# Fitting a helical minibinder to a methyltransferase

A tryptophan on one of the target's strands is the landmark of this site, which also includes a largely hydrophobic helix near the N-terminus and several acidic side chains. The target is methyltransferase type 12 from Thermaceae, and the binder is a 63-residue miniprotein that meets it with two helices.

Target sequence: MRPFSALARVYDRMMADVPYAAWAAFVLSVLAGEGAYPRSVLDLGTGTGASLEPFCAYGLTGMGLDASEAMLARARERLPGVPFVQGDFRTFQLERRFDLIVSVFDSLNNLTDPRDLRTTFQRIHAHLRPGGWFAADLNTPLGLEELWEDGVWEGEGYRLVHRYDTEQRLGHIEATILTPEGPVIEHHVERGYWPDEVAAWLSAAGFGRVRCLEYPDAALAGRHSLRFWVFAQRPNGSPSRM

Starting binder: MTPQEIKEDLVLKTMIDLFPQFGKKVKKIIEDADDGDDEEVYRKYKIEKWRLIKILQVLMKLV

The predicted pose of the binder on its target:
């Protein structure tokens, strides 16, 4: 039972190369350019808390939300004293408001129905203080096509089929691992979103000052982009119904 | 990162052993590069590395 120990070690090492601190610095830098200096942050799709940790290191009071209680158990070990709540992007209800809400590492691409993404924007708006900001990165359909080109990966004890459905803008991964009790299967799906449609949906949800930027140079993103960061402000005149 | 730095990455050597298709892609990226194209090699390698991270995220749900 040692092949999956090697997978876990490679996974841990690869995730250590994810530049969560640089992404947090980028977000805070863009917001500083807008005259915004948030003191609190909610991290949507926080996982093990690795995405939230650098915001806390920069001095923000953090909170994390994720659907997986198993992931949150690890997040609580990583960031003792930081609150972590199990919840769904589309329906979460918290008893507080935030200066900043983030969702990083294409977490929102897991919402494969655009109506769910639009609903999530409404939830985010309701959980921001007036003048607060939302920031997230997303893959475009072009980025998913590049990332998820059709193929089969296989090695000892696993087989993984990945494909991109251009018509539906869906990237699929179906992974099979052979265990002593038989095959175990996981199906992962993401949907690509264009910067202009995301900007329009955020505007419809009541956000203003919507910008879509490439990382790290803050160039304007568009349909040419593989990935983008969106920034949007809850306007100062919008009272919260929380 | 240069092509030589990519070749010498210990994590990369482990990844090639576990994921032969990843290794094949990285080898082709390095073989296809012109002298002085370090930025393009790194860009292509980064794309393959992000794909591998996504694959690992899926596999780790099963273990």
């Amino acid at each position: 039972m040692r092949p999956f120990s090697a997978l876990a070690r490679v996974y841990d090492r690869m995730m250590a190369d994810v530049p969560y601190a640089a992404w947090a610095a980028f977000v805070l830098s863009v917001l500083a350019g807008e005259g915004a200096y948030p003191r609190s942050v909610l991290d949507l799709g926080t996982g093990t808390g690795a995405s939230l940790e650098p915001f806390c290191a920069y001095g923000l009071t953090g909170m994390g939300l994720d659907a997986s209680e198993a992931m949150l158990a690890r997040a609580r070990e990583r960031l003792p004293g930081v609150p972590f709540v199990q919840g769904d992007f589309r329906t979460f209800q918290l008893e507080r408001r935030f200066d900043l809400i983030v969702s990083v590492f294409d977490s929102l691409n897991n919402l494969t129905d655009p109506r769910d993404l639009r609903t999530t924007f409404q939830r985010i708006h309701a959980h921001l203080r007036p003048g607060g900001w939302f920031a997230a990165d997303l893959n475009t359909p072009l980025g998913l096509e590049e990332l998820w080109e059709d193929g089969v990966w296989e090695g000892e004890g696993y087989r993984l089929v990945h494909r991109y459905d251009t018509e539906q803008r869906l990237g699929h991964i179906e992974a099979t691992i052979l265990t002593p009790e038989g095959p175990v299967i996981e199906h992962h799906v993401e949907r690509g979103y264009w910067p202009d449609e995301v900007a329009a949906w955020l505007s419809a949800a009541g956000f203003g000052r919507v910008r879509c930027l490439e990382y790290p140079d803050a160039a304007l993103a568009g349909r040419h982009s593989l990935r983008f960061w969106v920034f949007a402000q809850r306007p100062n005149g919008s009272p919260s119904r929380m | 990162m240069t092509p030589q730095e990519i070749k010498e990455d210990l994590v990369l050597k482990t990844m090639i052993d576990l994921f032969p298709q990843f290794g094949k892609k990285v080898k082709k990226i390095i073989e296809d590069a012109d002298d002085g194209d370090d930025e393009e090699v790194y860009r292509k390698y980064k794309i393959e590395k992000w794909r591998l991270i996504k694959i690992l995220q899926v596999l780790m749900k099963l273990v």

Every structure and outcome here comes from computation, and no affinity has been measured. Each trial makes substitutions in the reference, the best binder so far. Residues belong to the binder unless marked as the target's.

## The second helix and its neighbours

Q: Trial 1 puts phenylalanine in place of Leu56, which touches target Val10, Tyr11 and Met14, and methionine in place of Leu62, which lies on the target's strands. Is predicted binding worse?

A: No, better, and this becomes the reference. Phe56 trades target Val10 for Leu7 and Met15, while Met62 adds target Ile185. Either may fill space more completely.

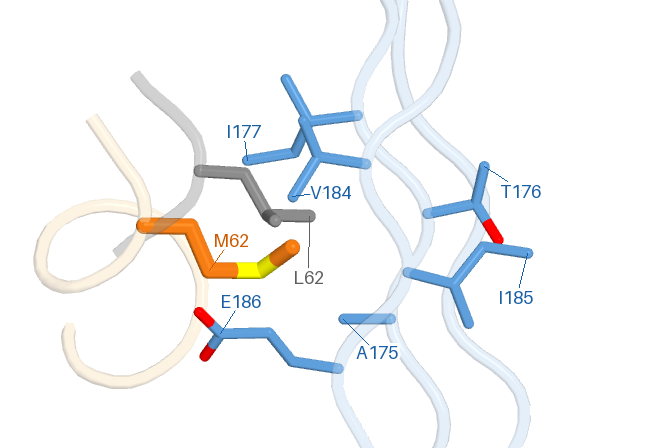
Methionine (orange) in place of Leu62 (gray), with target residues including Ile177, Val184 and Ile185 in blue. Each close-up shows one of several predicted models, with close polar atoms joined by dashes; the description keeps to bonds found in a majority of the models.

Q: Trial 2 has phenylalanine in place of Leu18 (on target Leu7), lysine in place of Arg51 (hydrogen-bonded to the backbone of target Glu146 and Leu147) and methionine in place of Val63 (on target Phe4). Can it out-bind the reference?

A: No, it is predicted to fall short. Lys51 keeps a salt bridge to target Glu149 but loses those hydrogen bonds, one possible cause.

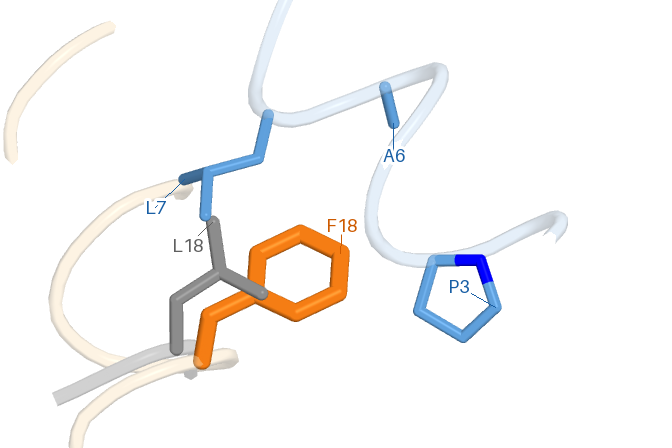
Phenylalanine in place of Leu18, beside target Pro3, Ala6 and Leu7.

Q: Trial 3 puts glutamate in place of Phe19, methionine in place of Arg51 and phenylalanine in place of Ile55. All three originals touch target Trp153, the landmark tryptophan. Is affinity likely to rise or fall?

A: It is predicted to fall sharply. No reliable binding arrangement emerges, so contacts cannot explain why.

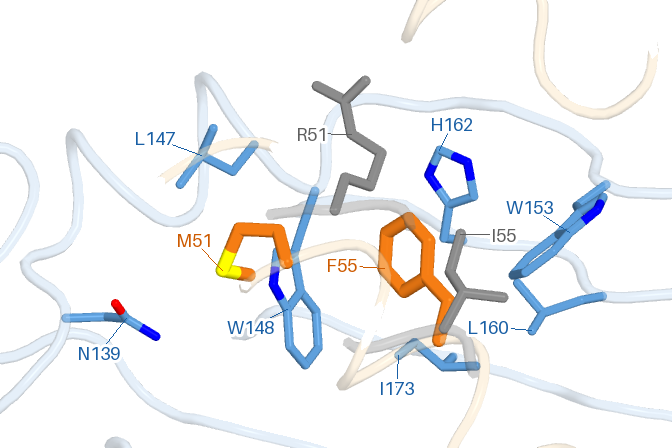
Phenylalanine in place of Ile55 and methionine in place of Arg51, near target Trp148 and Trp153.

Q: Trial 4 has methionine in place of Phe19 and leucine in place of Gln21, both on target Trp153, plus valine in place of Phe56, on the target's N-terminal helix. Might it bind more poorly?

A: No; it is expected to bind far better, and becomes the reference. The binder shifts: Met19 meets target Met14, Leu21 adds target Tyr158, and the first helix reaches target Phe4, Thr179 and Val184. Removing two bulky rings may permit this reseating.

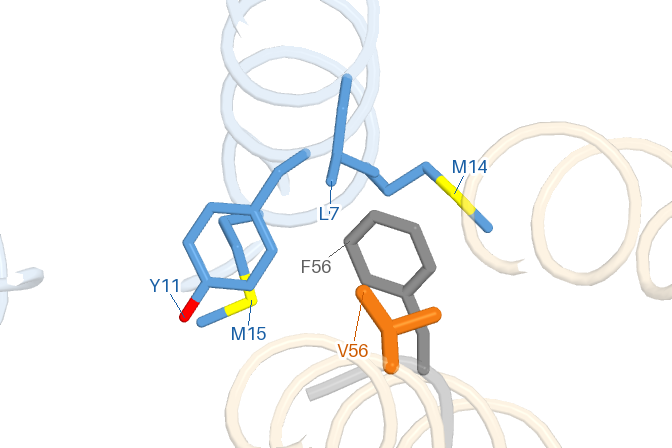
Valine in place of Phe56, beside target Tyr11 and Met14.

## The edges of the site

Q: Trial 5 puts tyrosine in place of Gln57 (on target Met15 and Phe105) and aspartate in place of Met62 (on the target's strands). Is predicted binding worse?

A: No, about equal, and the reference stays. Asp62 loses most of the strand packing and approaches like-charged target Glu186. Tyr57 reaches target Met71, perhaps compensating.

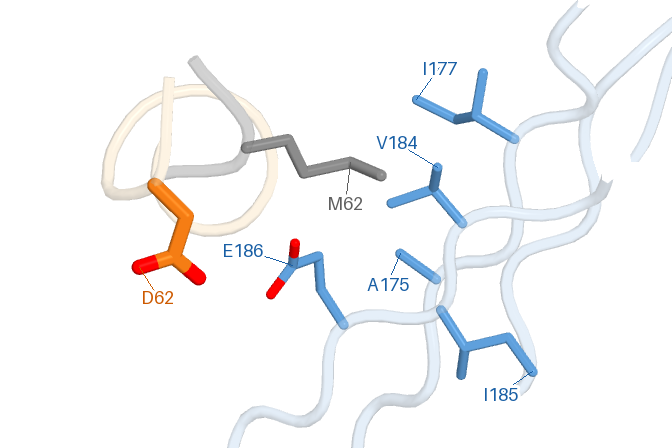
Aspartate in place of Met62, near target Ile177, Val184 and Glu186.

Q: Trial 6 has isoleucine in place of Glu5 (on target Pro3) and asparagine in place of Phe22 (on target Trp153). Can it out-bind the reference?

A: No, it falls far short in the prediction. Both positions keep their partners, though Leu21 loses target Tyr158. A small polar amide may cover tryptophan poorly compared with an aromatic ring, but neither substitution is tested alone.

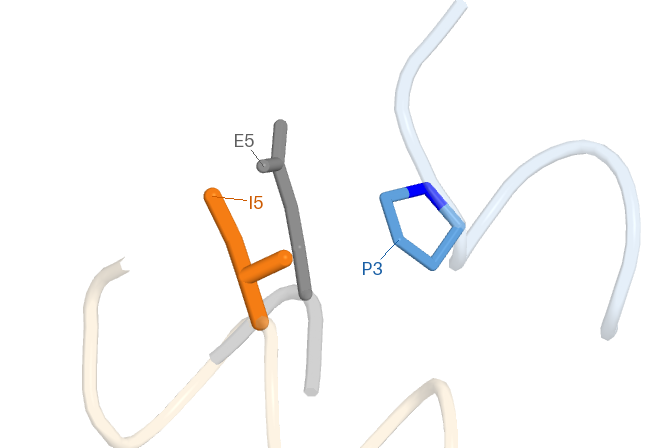
Isoleucine in place of Glu5, beside target Pro3.

Q: Trial 7 puts tryptophan in place of Leu10 (on target Ile177 and Thr179) and tyrosine in place of Lys49 (salt-bridged to target Asp17). Is it likely to gain or lose affinity?

A: Likely neither; predicted affinity holds, as does the reference. Trp10 trades target Ile177 for Pro180. Tyr49 hydrogen-bonds to the backbone of target Met14 and Asp17, possibly offsetting the lost salt bridge.

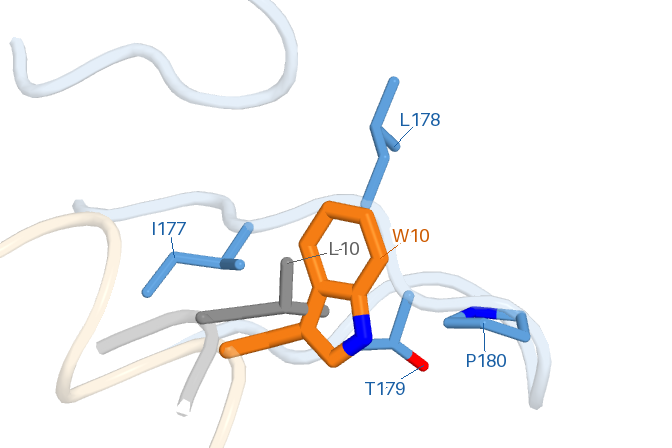
Tryptophan in place of Leu10, near target Ile177, Thr179 and Pro180.

## Between the target's tryptophans and its N-terminal helix

Q: Trial 8 has leucine in place of Asp17 (hydrogen-bonded to target Tyr158), tryptophan in place of Arg51 (paired with target Glu149) and serine in place of Leu52 (on target Met14 and Trp153). Might it bind more poorly?

A: Yes, much poorer binding is expected. That hydrogen bond and the salt bridge disappear, and Ser52 makes no lasting contact. Serine is probably too small and polar to span two hydrophobic partners, though any of these losses could matter.

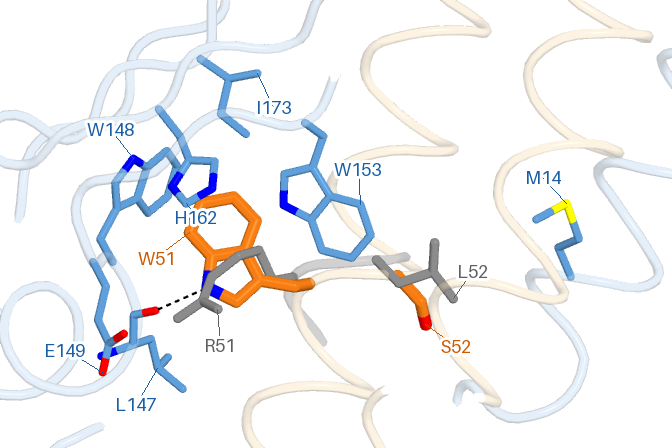
Tryptophan in place of Arg51 and serine in place of Leu52, with target Met14, Glu149 and Trp153.

Q: Trial 9 puts glutamate in place of Asp9 (grazing target Pro3), valine in place of Pro20 (off the interface) and phenylalanine in place of Val56 (on target Tyr11 and Met14). Is predicted binding worse?

A: No, better, and all three carry forward. Glu9 settles against target Pro3, while Phe56 keeps valine's partners. The larger ring may cover them better, and removing proline may steady the first helix.

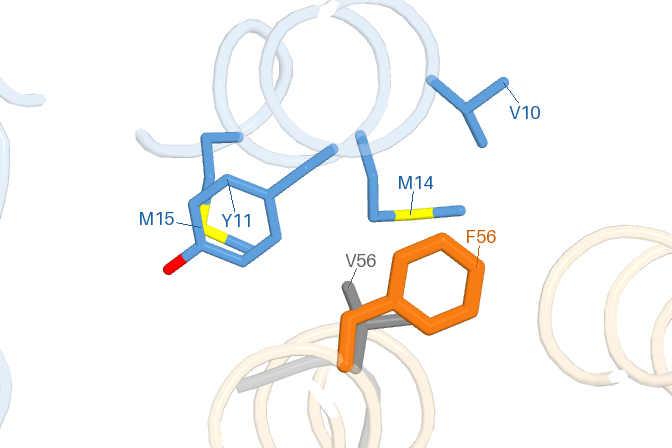
Phenylalanine in place of Val56, beside target Tyr11 and Met14.

Q: Trial 10 has leucine in place of Lys7 (on target Val184), alanine in place of Arg51 (bonded to target Glu146, Leu147 and Glu149) and lysine in place of Gln57 (on target Tyr11, Met15 and Phe105). Can it out-bind the reference?

A: No, the prediction is a tie, and the reference stays. Leu7 and Lys57 keep the old partners, but Ala51 touches only target Trp148. Arginine's polar network appears dispensable, at least alongside these substitutions.

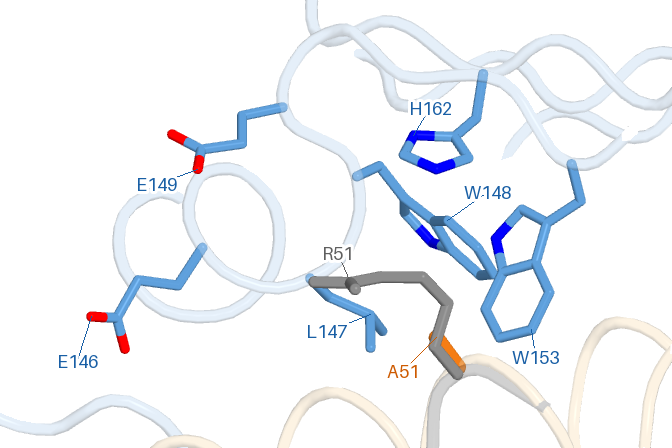
Alanine in place of Arg51, near target Leu147, Trp148 and Glu149.

Q: Trial 11 puts alanine in place of Lys7 (on target Val184), tyrosine in place of Lys25 (on target Trp153) and phenylalanine in place of Met60 (on target Leu7 and Tyr11). Is affinity likely to rise or fall?

A: It is predicted to fall. Phe60 adds target Met1, Met71 and Arg74, but Ala7 loses contact, Tyr25 only brushes target Trp153, and Phe22 leaves it. The added contacts apparently cannot repay those losses.

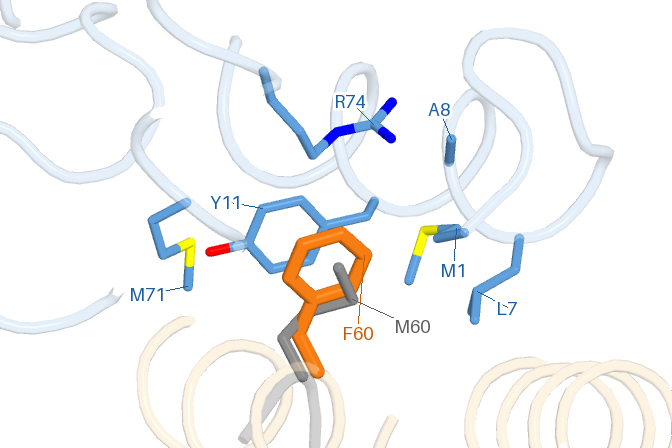
Phenylalanine in place of Met60, among target Leu7, Tyr11, Met71 and Arg74.

## Along the first helix

Q: Trial 12 has glutamine in place of Leu12 and arginine in place of Met15, both on target Leu7 and Val10, plus isoleucine in place of Met62, on the target's strands. Might it bind more poorly?

A: Yes, poorer binding is expected. Gln12 disengages, Arg15 makes only glancing contact, and Ile62 retains just target Val184 and Glu186. Polar side chains probably suit the target's hydrophobic helix face badly.

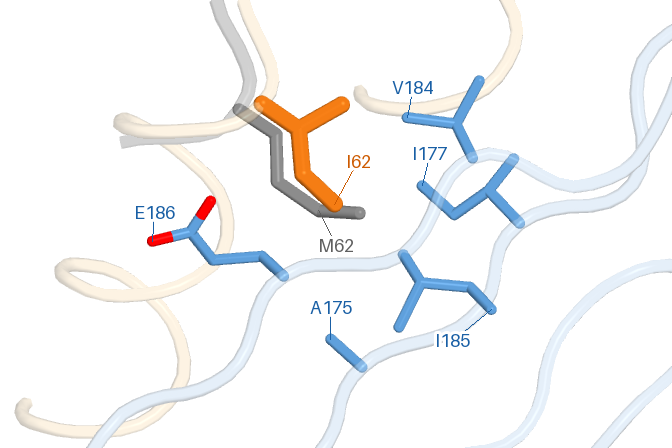
Isoleucine in place of Met62, near target Ile177, Val184 and Glu186.

Q: Trial 13 puts lysine in place of Ile16 and proline in place of Val20, neither in steady target contact, plus leucine in place of Phe56 (on target Tyr11 and Met14). Is predicted binding worse?

A: Yes, worse. Leu56 keeps both partners, but Leu52 loses target Met14. This largely undoes trial 9, so a smaller side chain at 56 or a helix-disrupting proline could be responsible.

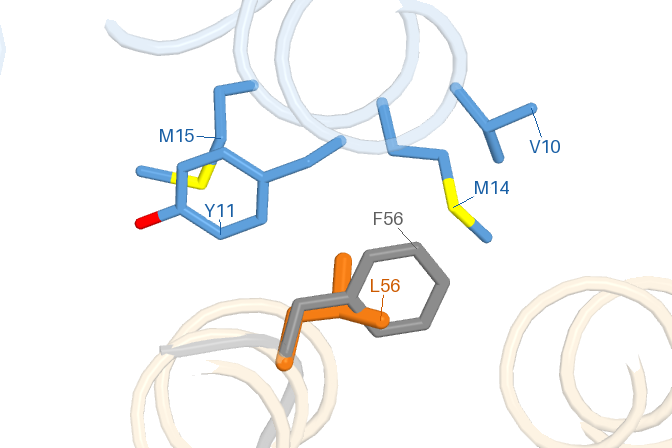
Leucine in place of Phe56, beside target Tyr11 and Met14.

Q: Trial 14 has tyrosine in place of Pro3 (on target Glu181), histidine in place of Leu10 (on target Thr179) and isoleucine in place of Met15 (on target Leu7 and Val10). Can it out-bind the reference?

A: No, modelled binding ties, leaving the reference unchanged. His10 adds target Pro180, while Ile15 loosens its contacts. As in trial 7, this target loop seems tolerant of different partners.

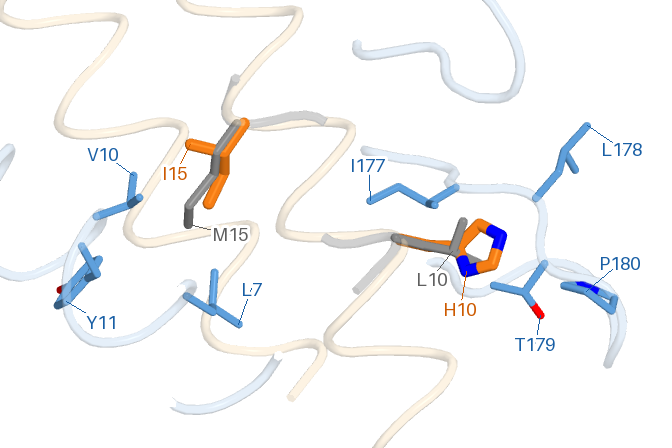
Histidine in place of Leu10 and isoleucine in place of Met15, with target Leu7, Val10, Thr179 and Pro180.

## The acidic patch and the strands

Q: Trial 15 puts leucine in place of Glu8 (on target Pro3, Phe4 and Leu7) and glycine in place of Arg51 (paired with target Glu149). Is it likely to gain or lose affinity?

A: A loss is predicted. Leu8 gives up target Leu7, Gly51 only skims target Leu147, and Ile55 loses target Trp148. Since alanine is tolerated at 51, glycine's flexibility is a likelier culprit than the missing charge, though Leu8 may contribute.

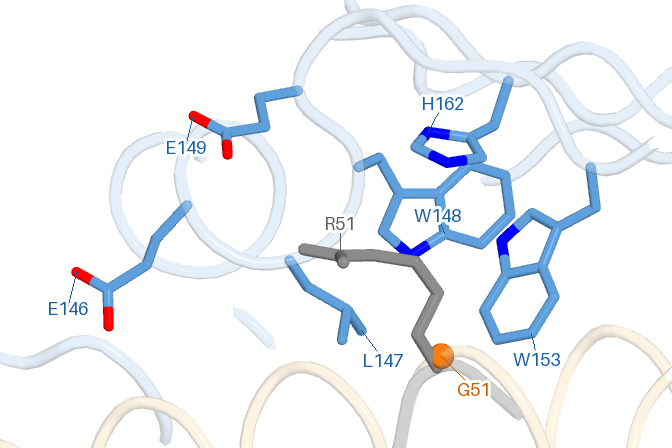
Glycine in place of Arg51, near target Leu147, Trp148 and Glu149.

Q: Trial 16 has glutamate in place of Lys13 (off the interface) and leucine in place of Met62 (on the target's strands). Might it bind more poorly?

A: No; similar binding is expected, and the reference stays. Leu62 keeps every partner except target Ala175, suggesting that leucine serves about as well here.

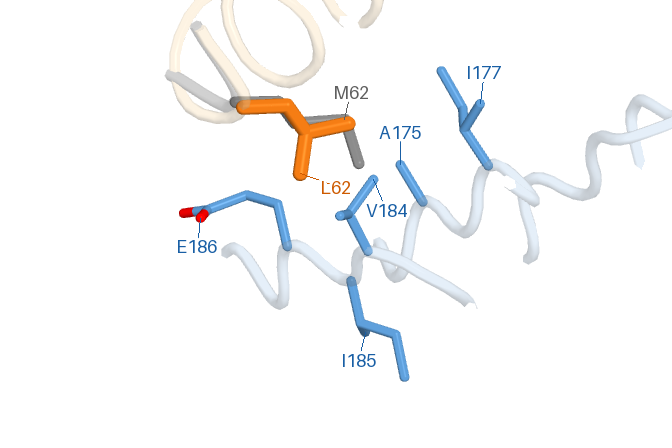
Leucine in place of Met62, near target Ala175, Ile177 and Val184.

## What this target wants

The best design comes from trial 9 and is predicted to bind far better than the start, with a confidently modelled interface. It carries Glu9, Met19, Val20, Leu21, Phe56 and Met62.

Final binder: MTPQEIKEELVLKTMIDLMVLFGKKVKKIIEDADDGDDEEVYRKYKIEKWRLIKIFQVLMKMV

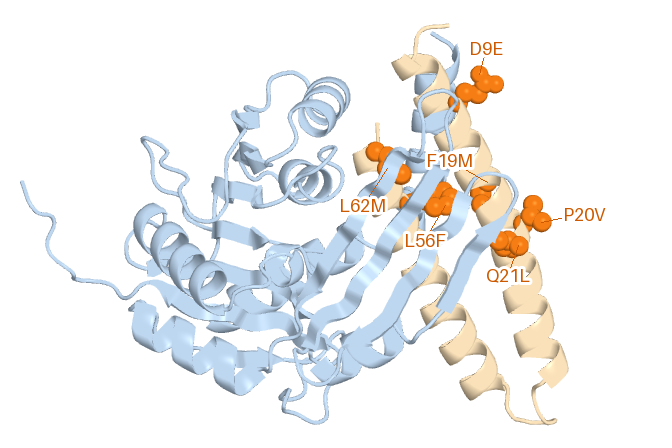
The final complex, with the target pale blue, the binder pale orange and side chains that differ from the start as orange spheres.

Because substitutions always come in groups, single-position preferences are inferences. The predictions favor hydrophobic cover on two surfaces: Leu18, Leu21, Phe22, Leu52 and Ile55 around target Trp153, and Leu12, Met15, Met19 and Phe56 along the target's N-terminal helix. Valine at 56 also features in a large gain, so bulk must suit the overall fit. Methionine or leucine fits at 62, and a residue other than proline looks preferable at 20.

Trp50 lies against target Trp23 and Phe105, and Lys54 pairs with target Asp106 and Glu190, but neither is tested. Positions 10 and 57 appear tolerant, and 51 accepts arginine or alanine.

The predictions disfavor designs that put polar residues at 12, 15, 19, 22 or 52, glycine at 51, or extra edge contacts at the expense of packing around target Trp153.